Interviewer: The target is glucan endo-1,3-beta-D-glucosidase from Mesangiospermae, with this sequence: MKNLNLALKAAELNYIQVTTAVSTAILGVSYPPSQGKFSDDVSSIMKSITAFLAAHESPLLVNVYPYFSYINNQKDIPLAYALFNSKQVVVKDGQLGYKNIFDAITDAVYSALEIAGGASVEIVVSESGWPSKGNGNIATIQNAQIYNNNLIIHVSGKTGTPKRPGKNIETYVFAIFNENLKPLGTEQNFGLYNPDMTEVYHVEFPN

The starting minibinder is: GKKKYTPSPTQSLKPEPGKIVVKTTFVNEDNPDEEFTLEFEYDPDKKELELNLYIVVSPNNPDLDFDLDDVDIDLDDFGFL

Predicted structure:
Amino acid sequence: MKNLNLALKAAELNYIQVTTAVSTAILGVSYPPSQGKFSDDVSSIMKSITAFLAAHESPLLVNVYPYFSYINNQKDIPLAYALFNSKQVVVKDGQLGYKNIFDAITDAVYSALEIAGGASVEIVVSESGWPSKGNGNIATIQNAQIYNNNLIIHVSGKTGTPKRPGKNIETYVFAIFNENLKPLGTEQNFGLYNPDMTEVYHVEFPN
Amino acid sequence: GKKKYTPSPTQSLKPEPGKIVVKTTFVNEDNPDEEFTLEFEYDPDKKELELNLYIVVSPNNPDLDFDLDDVDIDLDDFGFL
């Protein structure tokens, strides 16, 4: 059980939540999404965390990056599936159909939460993005623009995921600015903007 | 003593109709598994600012004892404020 001492200091805080942030590396099984479960080496701890989150009505924060799924399996994963650009179901999972990796990963985490006893636990996607430079023809301005515009449309609407249709997906786009102090390569190039506030590429935010 | 938290230079944006929603993460200098995230939500039509706090605990140390009275944050440290 967690022991937490919280003392509210700022009178302007609207809400305080205690949670954890995980990457998809904590999944032992992520495909198909209905078979999603936490890996054996974190299963016990994740069960305890899941119980805490359910009891406190706090979400699990998850970093979801279809970019990394794609680069790790380019042979089997169509780029359009990773970019929210597929018009057809790519993965069938019983009665469910997946047109994008973002939903597939998200629902795999929901499945893992259900197995851990936390069917009521919500997911917040605390990071998602696509790099605009640093990996050949995969990390390009065009692909980053396509991914982030499609991501924004998807999570701003009422679509949800196949496992949770109609349920809003709270999501944070990583990152606002490119960062020249990170290691060379893609990590410097996740920004929507350069440090001088100029756009790297344009994205459309909902009204 | 107070615990020292280093702000991440990286900020993320939540697309929200009619609002500006940004988050920044702070990491404990002495225990990098302990972090918190401030979310800023500004509604320009209502001229209202909401602040939300996520206390982010590492899965490897779930019994962490966190006390906000031990935290000193200067909001002027955010690059967009």
């Amino acid at each position: 059980m967690k022991n937490l001492n919280l003392a509210l200091k700022a009178a302007e805080l609207n809400y305080i939540q205690v949670t954890t942030a995980v990457s998809t590396a904590i999944l032992g099984v992520s495909y198909p999404p209905s078979q999603g479960k936490f890996s054996d080496d974190v299963s016990s701890i994740m069960k305890s965390i899941t119980a805490f989150l359910a009891a406190h009505e706090s979400p699990l924060l998850v970093n979801v990056y279809p970019y990394f799924s794609y680069i790790n399996n380019q042979k089997d994963i169509p780029l359009a599936y990773a970019l929210f650009n597929s018009k057809q179901v790519v993965v069938k999972d019983g009665q469910l159909g997946y047109k994008n990796i973002f939903d597939a990963i998200t629902d795999a985490v929901y499945s893992a939460l259900e197995i851990a006893g936390g069917a009521s636990v919500e997911i917040v996607v605390s990071e998602s993005g696509w790099p605009s430079k640093g990996n050949g023809n995969i990390a390009t301005i065009q692909n980053a623009q396509i991914y982030n515009n499609n991501l924004i449309i998807h999570v701003s609407g009422k679509t949800g995921t196949p496992k949770r249709p109609g349920k809003n997906i709270e999501t944070y786009v990583f990152a606002i600015f490119n960062e020249n102090l990170k290691p060379l390569g893609t990590e410097q190039n996740f920004g929507l903007y350069n440090p001088d506030m100029t756009e790297v590429y344009h994205v459309e935010f909902p009204n | 003593g107070k615990k020292k938290y280093t702000p991440s230079p990286t900020q993320s944006l939540k697309p929200e109709p009619g609002k500006i929603v940004v988050k920044t993460t702070f990491v404990n200098e002495d225990n990098p598994d302990e972090e918190f995230t401030l979310e800023f939500e500004y509604d320009p039509d209502k001229k209202e600012l909401e602040l939300n706090l996520y206390i982010v605990v590492s899965p490897n140390n779930p019994d962490l004892d966190f006390d906000l009275d031990d935290v000193d944050i200067d909001l002027d440290d955010f690059g967009f404020l």

Designer: All structures and effects here come from computation, and none from laboratory measurement.

Interviewer: How does the first mutant, with the binder replacements K23R, N52Y and D67T, fare?

Designer: Predicted binding is reduced. In the parent, our best design so far, Lys23 on strand 2 hydrogen-bonds to the backbone of target Ser126 and rests against target Tyr172. In the binder's loops, Asn52 hydrogen-bonds to target Asn14 and Tyr15, while Asp67 has no lasting contact. Bulkier side chains may upset those bonds, but the mutant has no reliable modelled placement, and no single replacement can be blamed.

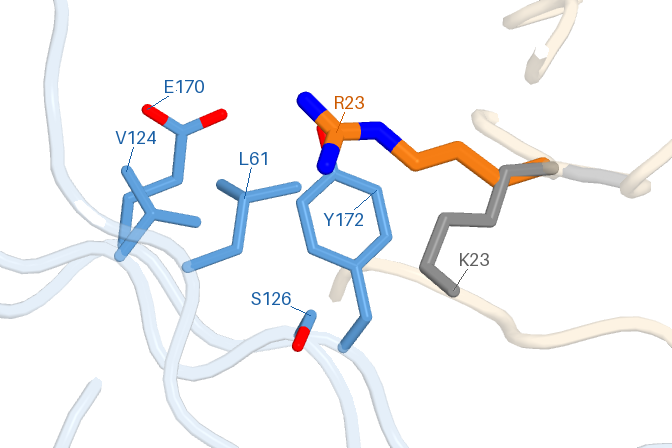
K23R near target Ser126, Glu170 and Tyr172, with the old side chain gray, the new one orange and target residues blue. In every panel, a dashed line is a polar contact in that particular model; the text goes by what most predictions agree on, which may be fewer bonds.

Interviewer: What does S12R do?

Designer: It is expected to give a weaker binder. The parent's Ser12, on strand 1, lies against target Tyr172, between binder residues that pair with the target's backbone. A long, charged arginine may be hard to fit there, though the mutant's position is too uncertain to confirm that.

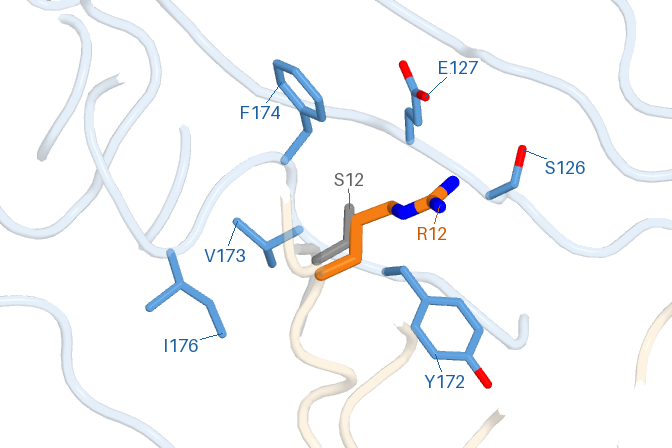
S12R beside target Glu127, Tyr172 and Phe174.

Interviewer: What about E50Q, L51K and P59L together?

Designer: They reduce predicted binding. On the parent's strand 4, Glu50 grazes target Asn14, and Leu51 shares a backbone hydrogen bond with it. The binder's loop residue Pro59 only skims the surface around target Ile45 and Ile49. Lysine could in principle keep the backbone bond, and without a dependable complex, the contacts leave this result unexplained.

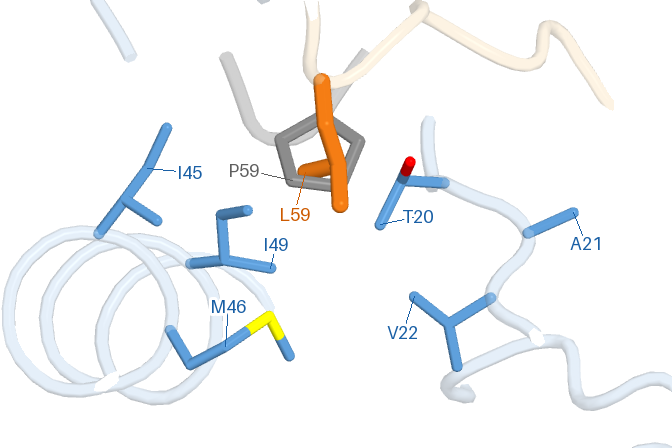
P59L near target Val22, Ile45, Met46 and Ile49.

Interviewer: And P17T, I55L and P59A?

Designer: Predicted binding is greatly reduced. The parent's loop residue Pro17 leans on target Pro206. Its Ile55, on strand 5, nestles against target Ile16 and Val18 while pairing with the backbone of Gln17 and Thr19. Isoleucine branches close to the backbone and suits strands better than leucine, so that pairing may suffer. However, the mutant cannot be placed with confidence, and the proline replacements could also contribute.

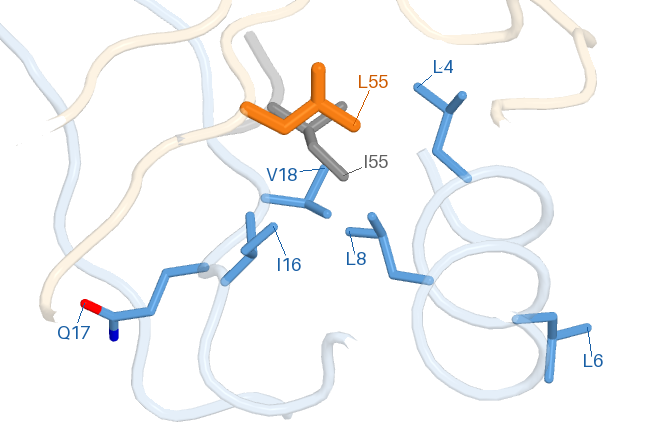
I55L among target Leu8, Ile16, Gln17 and Val18.

Interviewer: How does a mutant with S12W, G18N and Y54H compare?

Designer: It is expected to bind more weakly. Tryptophan adds bulk beside target Tyr172, and asparagine replaces a flexible loop glycine that brushes target Pro206 and Asn207. Histidine shrinks the strand 5 ring that covers target Gln17, Thr19 and Leu61. Any of these could matter, and no trustworthy structure emerges to help distinguish them.

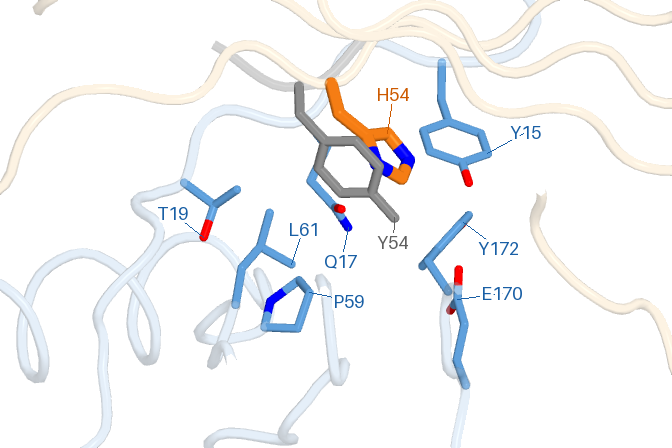
Y54H near target Gln17, Thr19 and Leu61.

Interviewer: What happens with I55Y alone?

Designer: This mutant is expected to be a far weaker binder. Its placement is unresolved, but a single replacement shows that the position itself is sensitive. I infer that the hydrophobic patch at target Ile16 and Val18 suits isoleucine's shape better than a large ring with a polar tip. A preference for that shape also fits the earlier leucine mutant.

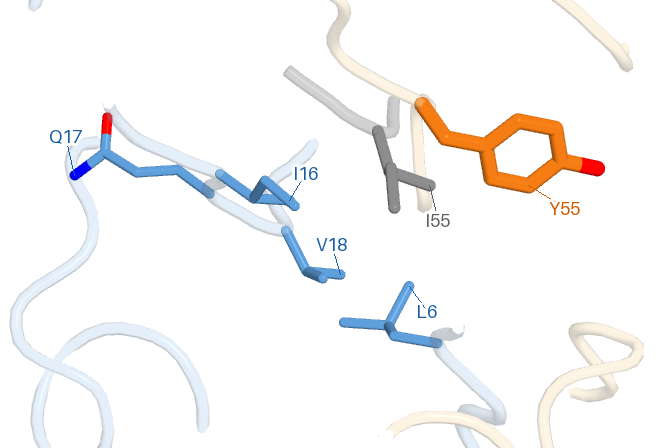
I55Y laid onto the parent's pose, with target Leu6, Ile16, Gln17 and Val18.

Interviewer: What comes of P15V, L53G and P59I?

Designer: Predicted binding is greatly improved, and this becomes the parent. All three sit in binder loops. Val15 keeps proline's contacts with target Ile152 and Pro206, trades Val173 and Phe205 for Val155, and gains a backbone hydrogen bond with Thr171. Ile59 settles against target Ile45, Met46 and Ile49, and its backbone bonds to Thr20. Proline lacks an amide hydrogen, so replacing it may permit these bonds. Gly53 keeps its backbone bond with target Gln17 but gives up Tyr15 and Ile16.

The binder also shifts: its Leu51 leaves target Asn14 for Ile16, its Lys23 gains a bond to target Ser126, and its Glu39 is no longer near the like charge of target Glu170. The credit belongs to the combination.

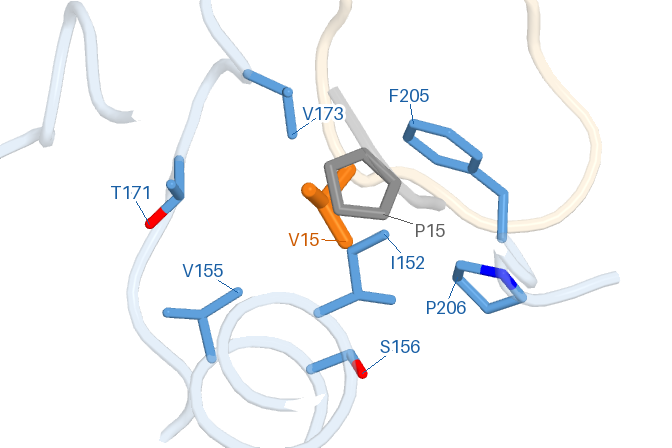
P15V with target Ile152, Val155, Thr171 and Pro206.

Interviewer: On that parent, what do S12D, I59V and D63P do?

Designer: Predicted binding is reduced. The binder's Ser12 now touches the target only lightly, and Asp12, though it meets target Tyr172, puts a negative charge near Glu127. The shorter Val59 loses target Met46 and the hydrogen bond to Thr20. Binder loop position 63 loses its faint contact with target Met1, and neighboring Pro62 loses its backbone bond there. Repulsion and a looser loop are both plausible causes.

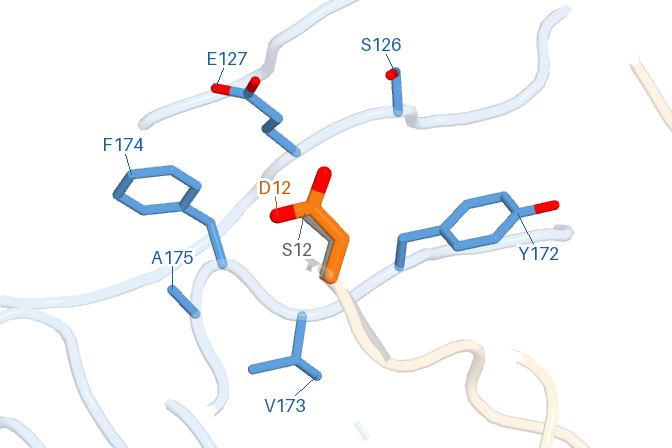
S12D beside target Ser126, Glu127 and Tyr172.

Interviewer: How about Q11I?

Designer: A weaker binder is expected. Like glutamine, isoleucine at this strand 1 position lies against target Ile176 and pairs with its backbone, and it also reaches Phe177. Elsewhere, binder Glu39 loses its packing with target Tyr172 and approaches Glu170, while binder Tyr54 loses target Val124. Those changes may outweigh the added contact.

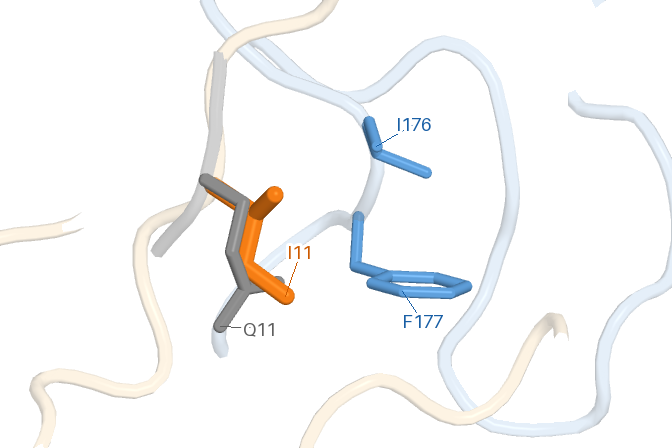
Q11I with target Ile176 and Phe177.

Interviewer: What is the result of P9N, Y54N and V57Y?

Designer: Together they reduce predicted binding. Binder loop position 9 grazes target Glu179 either way, but strand 5 changes considerably. The parent's Tyr54 spans target Gln17, Thr19, Pro59 and Val124 and hydrogen-bonds to Glu170, whereas Asn54 merely brushes target Tyr15. Binder Val57 touches target Met1 and bonds through its backbone to Thr19 and Thr20, whereas Tyr57 hardly reaches Thr19. The binder shifts, and the lost contacts suggest this strand is loosening.

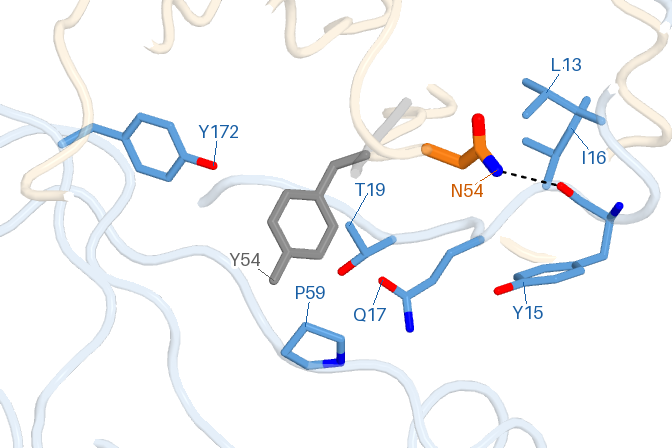
Y54N near target Tyr15, Gln17, Thr19 and Pro59.

Interviewer: And T37Q?

Designer: Predicted binding is improved, so the replacement is carried forward. Thr37, on binder strand 3, has no persistent contact, while the longer, polar glutamine just reaches target Ser126 and Glu127. Binder Lys23 also settles against Ser126, although some packing disappears, including that of binder Ile59 with target Ile45. Glutamine may complement this polar patch, but such light contact does not clearly explain the gain.

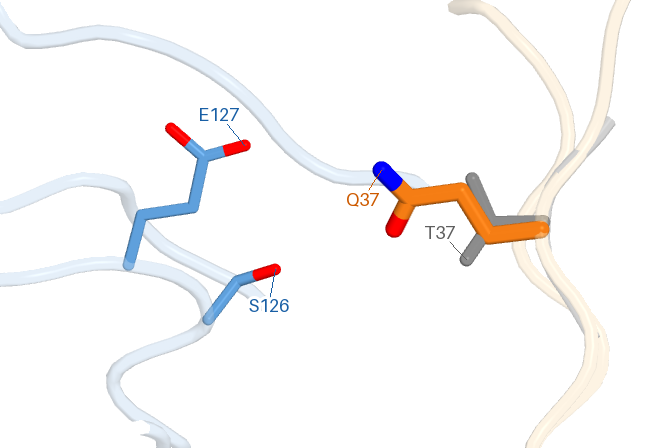
T37Q beside target Ser126 and Glu127.

Interviewer: What does Q11H do?

Designer: The mutant is expected to be a stronger binder and becomes the parent. Histidine keeps glutamine's packing and backbone bond with target Ile176 and adds Phe177. Isoleucine reaches Phe177 too, so that contact alone is no explanation. Perhaps a flat ring suits the aromatic neighbor better, or fits without the disturbances that accompany isoleucine.

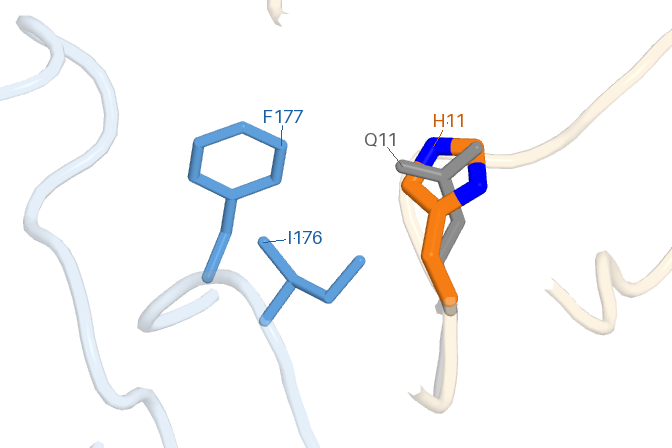
Q11H with target Ile176 and Phe177.

Interviewer: How does G53Q fare?

Designer: It reduces predicted binding. Glycine's backbone bond with target Gln17 gives way to glancing contacts with target Leu13, Tyr15 and Gln17. The binder moves, and its Thr10 and Lys23 lose hydrogen bonds to target Glu179 and Ser126, respectively. Glycine may allow a bend into strand 5 that is harder for glutamine or the original leucine.

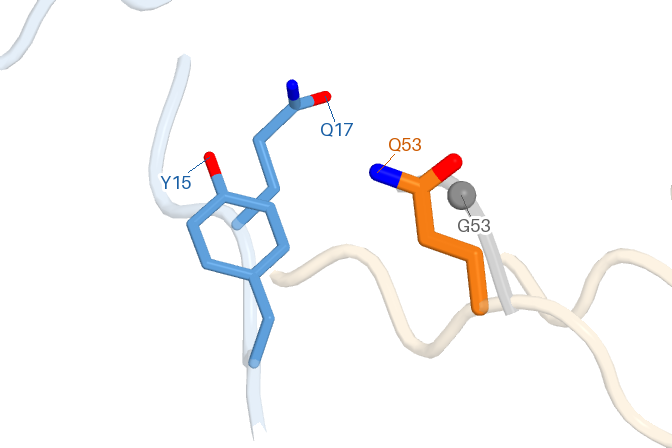
G53Q near target Tyr15 and Gln17.

Interviewer: What about F80Y?

Designer: That is expected to make a weaker binder. The parent's Phe80 reaches from a loop onto target Ile176, Phe177 and Met197, while tyrosine makes no sustained contact. Burying a hydroxyl without a hydrogen-bond partner is costly, which may keep the ring off this hydrophobic patch.

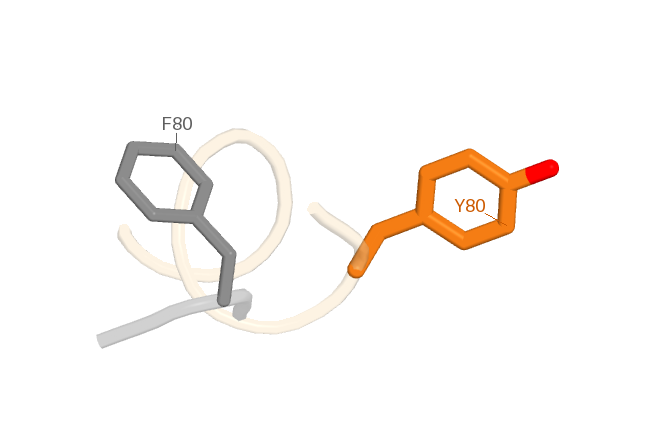
F80Y with the parent laid onto the mutant's pose and no target residue near enough to draw.

Interviewer: What happens with Y54W?

Designer: Predicted binding is sharply reduced. Tryptophan retains target Gln17, Thr19 and Pro59, but loses tyrosine's packing with Val124, Glu170 and Tyr172. It hydrogen-bonds to target Tyr172 instead of Glu170, and binder Glu39 again sits near Glu170. Since the histidine and asparagine mutants also fare worse, albeit with other replacements, tyrosine's shape and hydroxyl seem particularly well matched here.

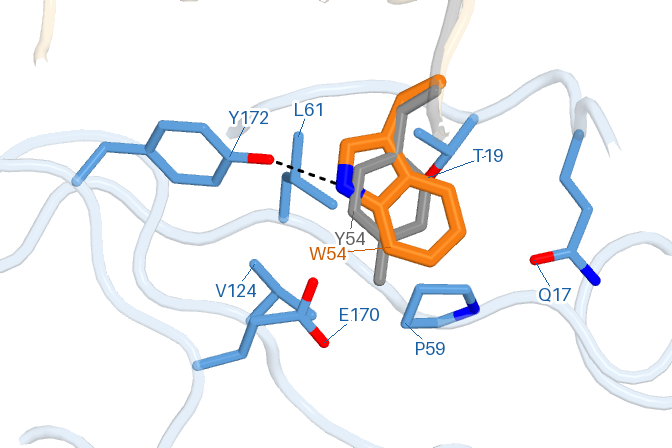
Y54W among target Gln17, Thr19, Val124, Glu170 and Tyr172.

Interviewer: And F80K?

Designer: A much weaker binder is expected. Lysine keeps target Met197 but loses Ile176 and Phe177. Binder Ile55 gains target Leu4, yet binder Glu39 approaches target Glu170. Alongside the tyrosine result, this suggests that position 80 needs a nonpolar side chain.

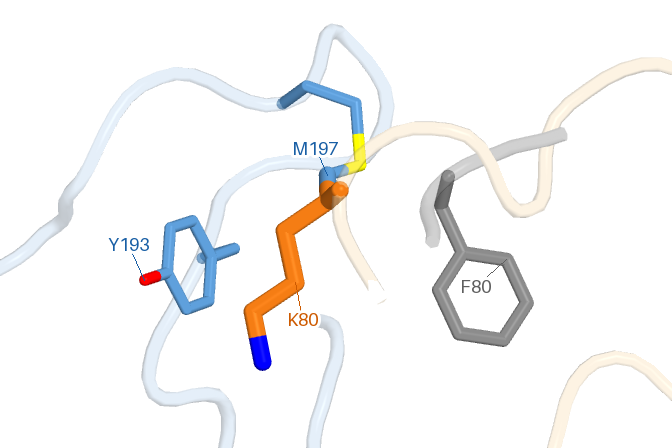
F80K near target Tyr193 and Met197, with the parent laid onto the mutant's pose.

Interviewer: Which design ranks highest overall?

Designer: The one carrying Q11H, P15V, T37Q, L53G and P59I. It has a confidently modelled interface and is expected to be a far stronger binder than the start. Its sequence is: GKKKYTPSPTHSLKVEPGKIVVKTTFVNEDNPDEEFQLEFEYDPDKKELELNGYIVVSINNPDLDFDLDDVDIDLDDFGFL

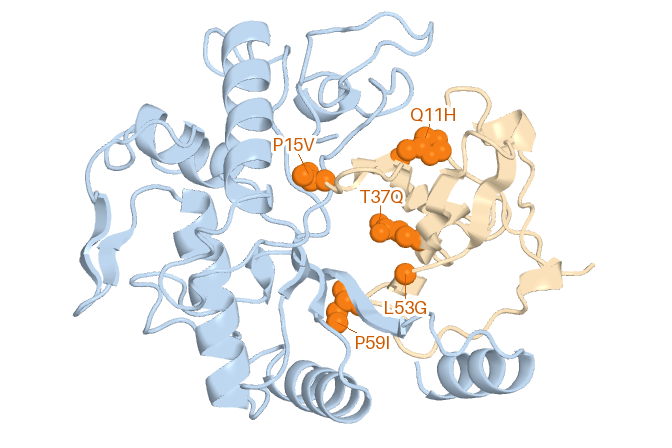
The final complex, with the target pale blue, the binder pale orange and side chains that differ from the start as orange spheres.

Interviewer: What does this target want from a binder?

Designer: The predictions favor backbone pairing, from binder strand 1 to target Val173 and Ile176, and from strand 5 to target Gln17 and Thr19. Single replacements give the clearest side-chain preferences: branched Ile55 against target Ile16, Tyr54 bonding to target Glu170, and nonpolar Phe80 on target Ile176, Phe177 and Met197. They also favor the His11 ring beside target Phe177, polar Gln37 near target Ser126, and flexible Gly53. Hydrophobic Val15 and Ile59, with backbones free to donate hydrogen bonds, are favored as part of a combination.

The predictions argue against bulk or charge at binder position 12, polar groups at 80, larger side chains at 53, 54 and 55, and, more tentatively, acidic groups close to target Glu127 or Glu170.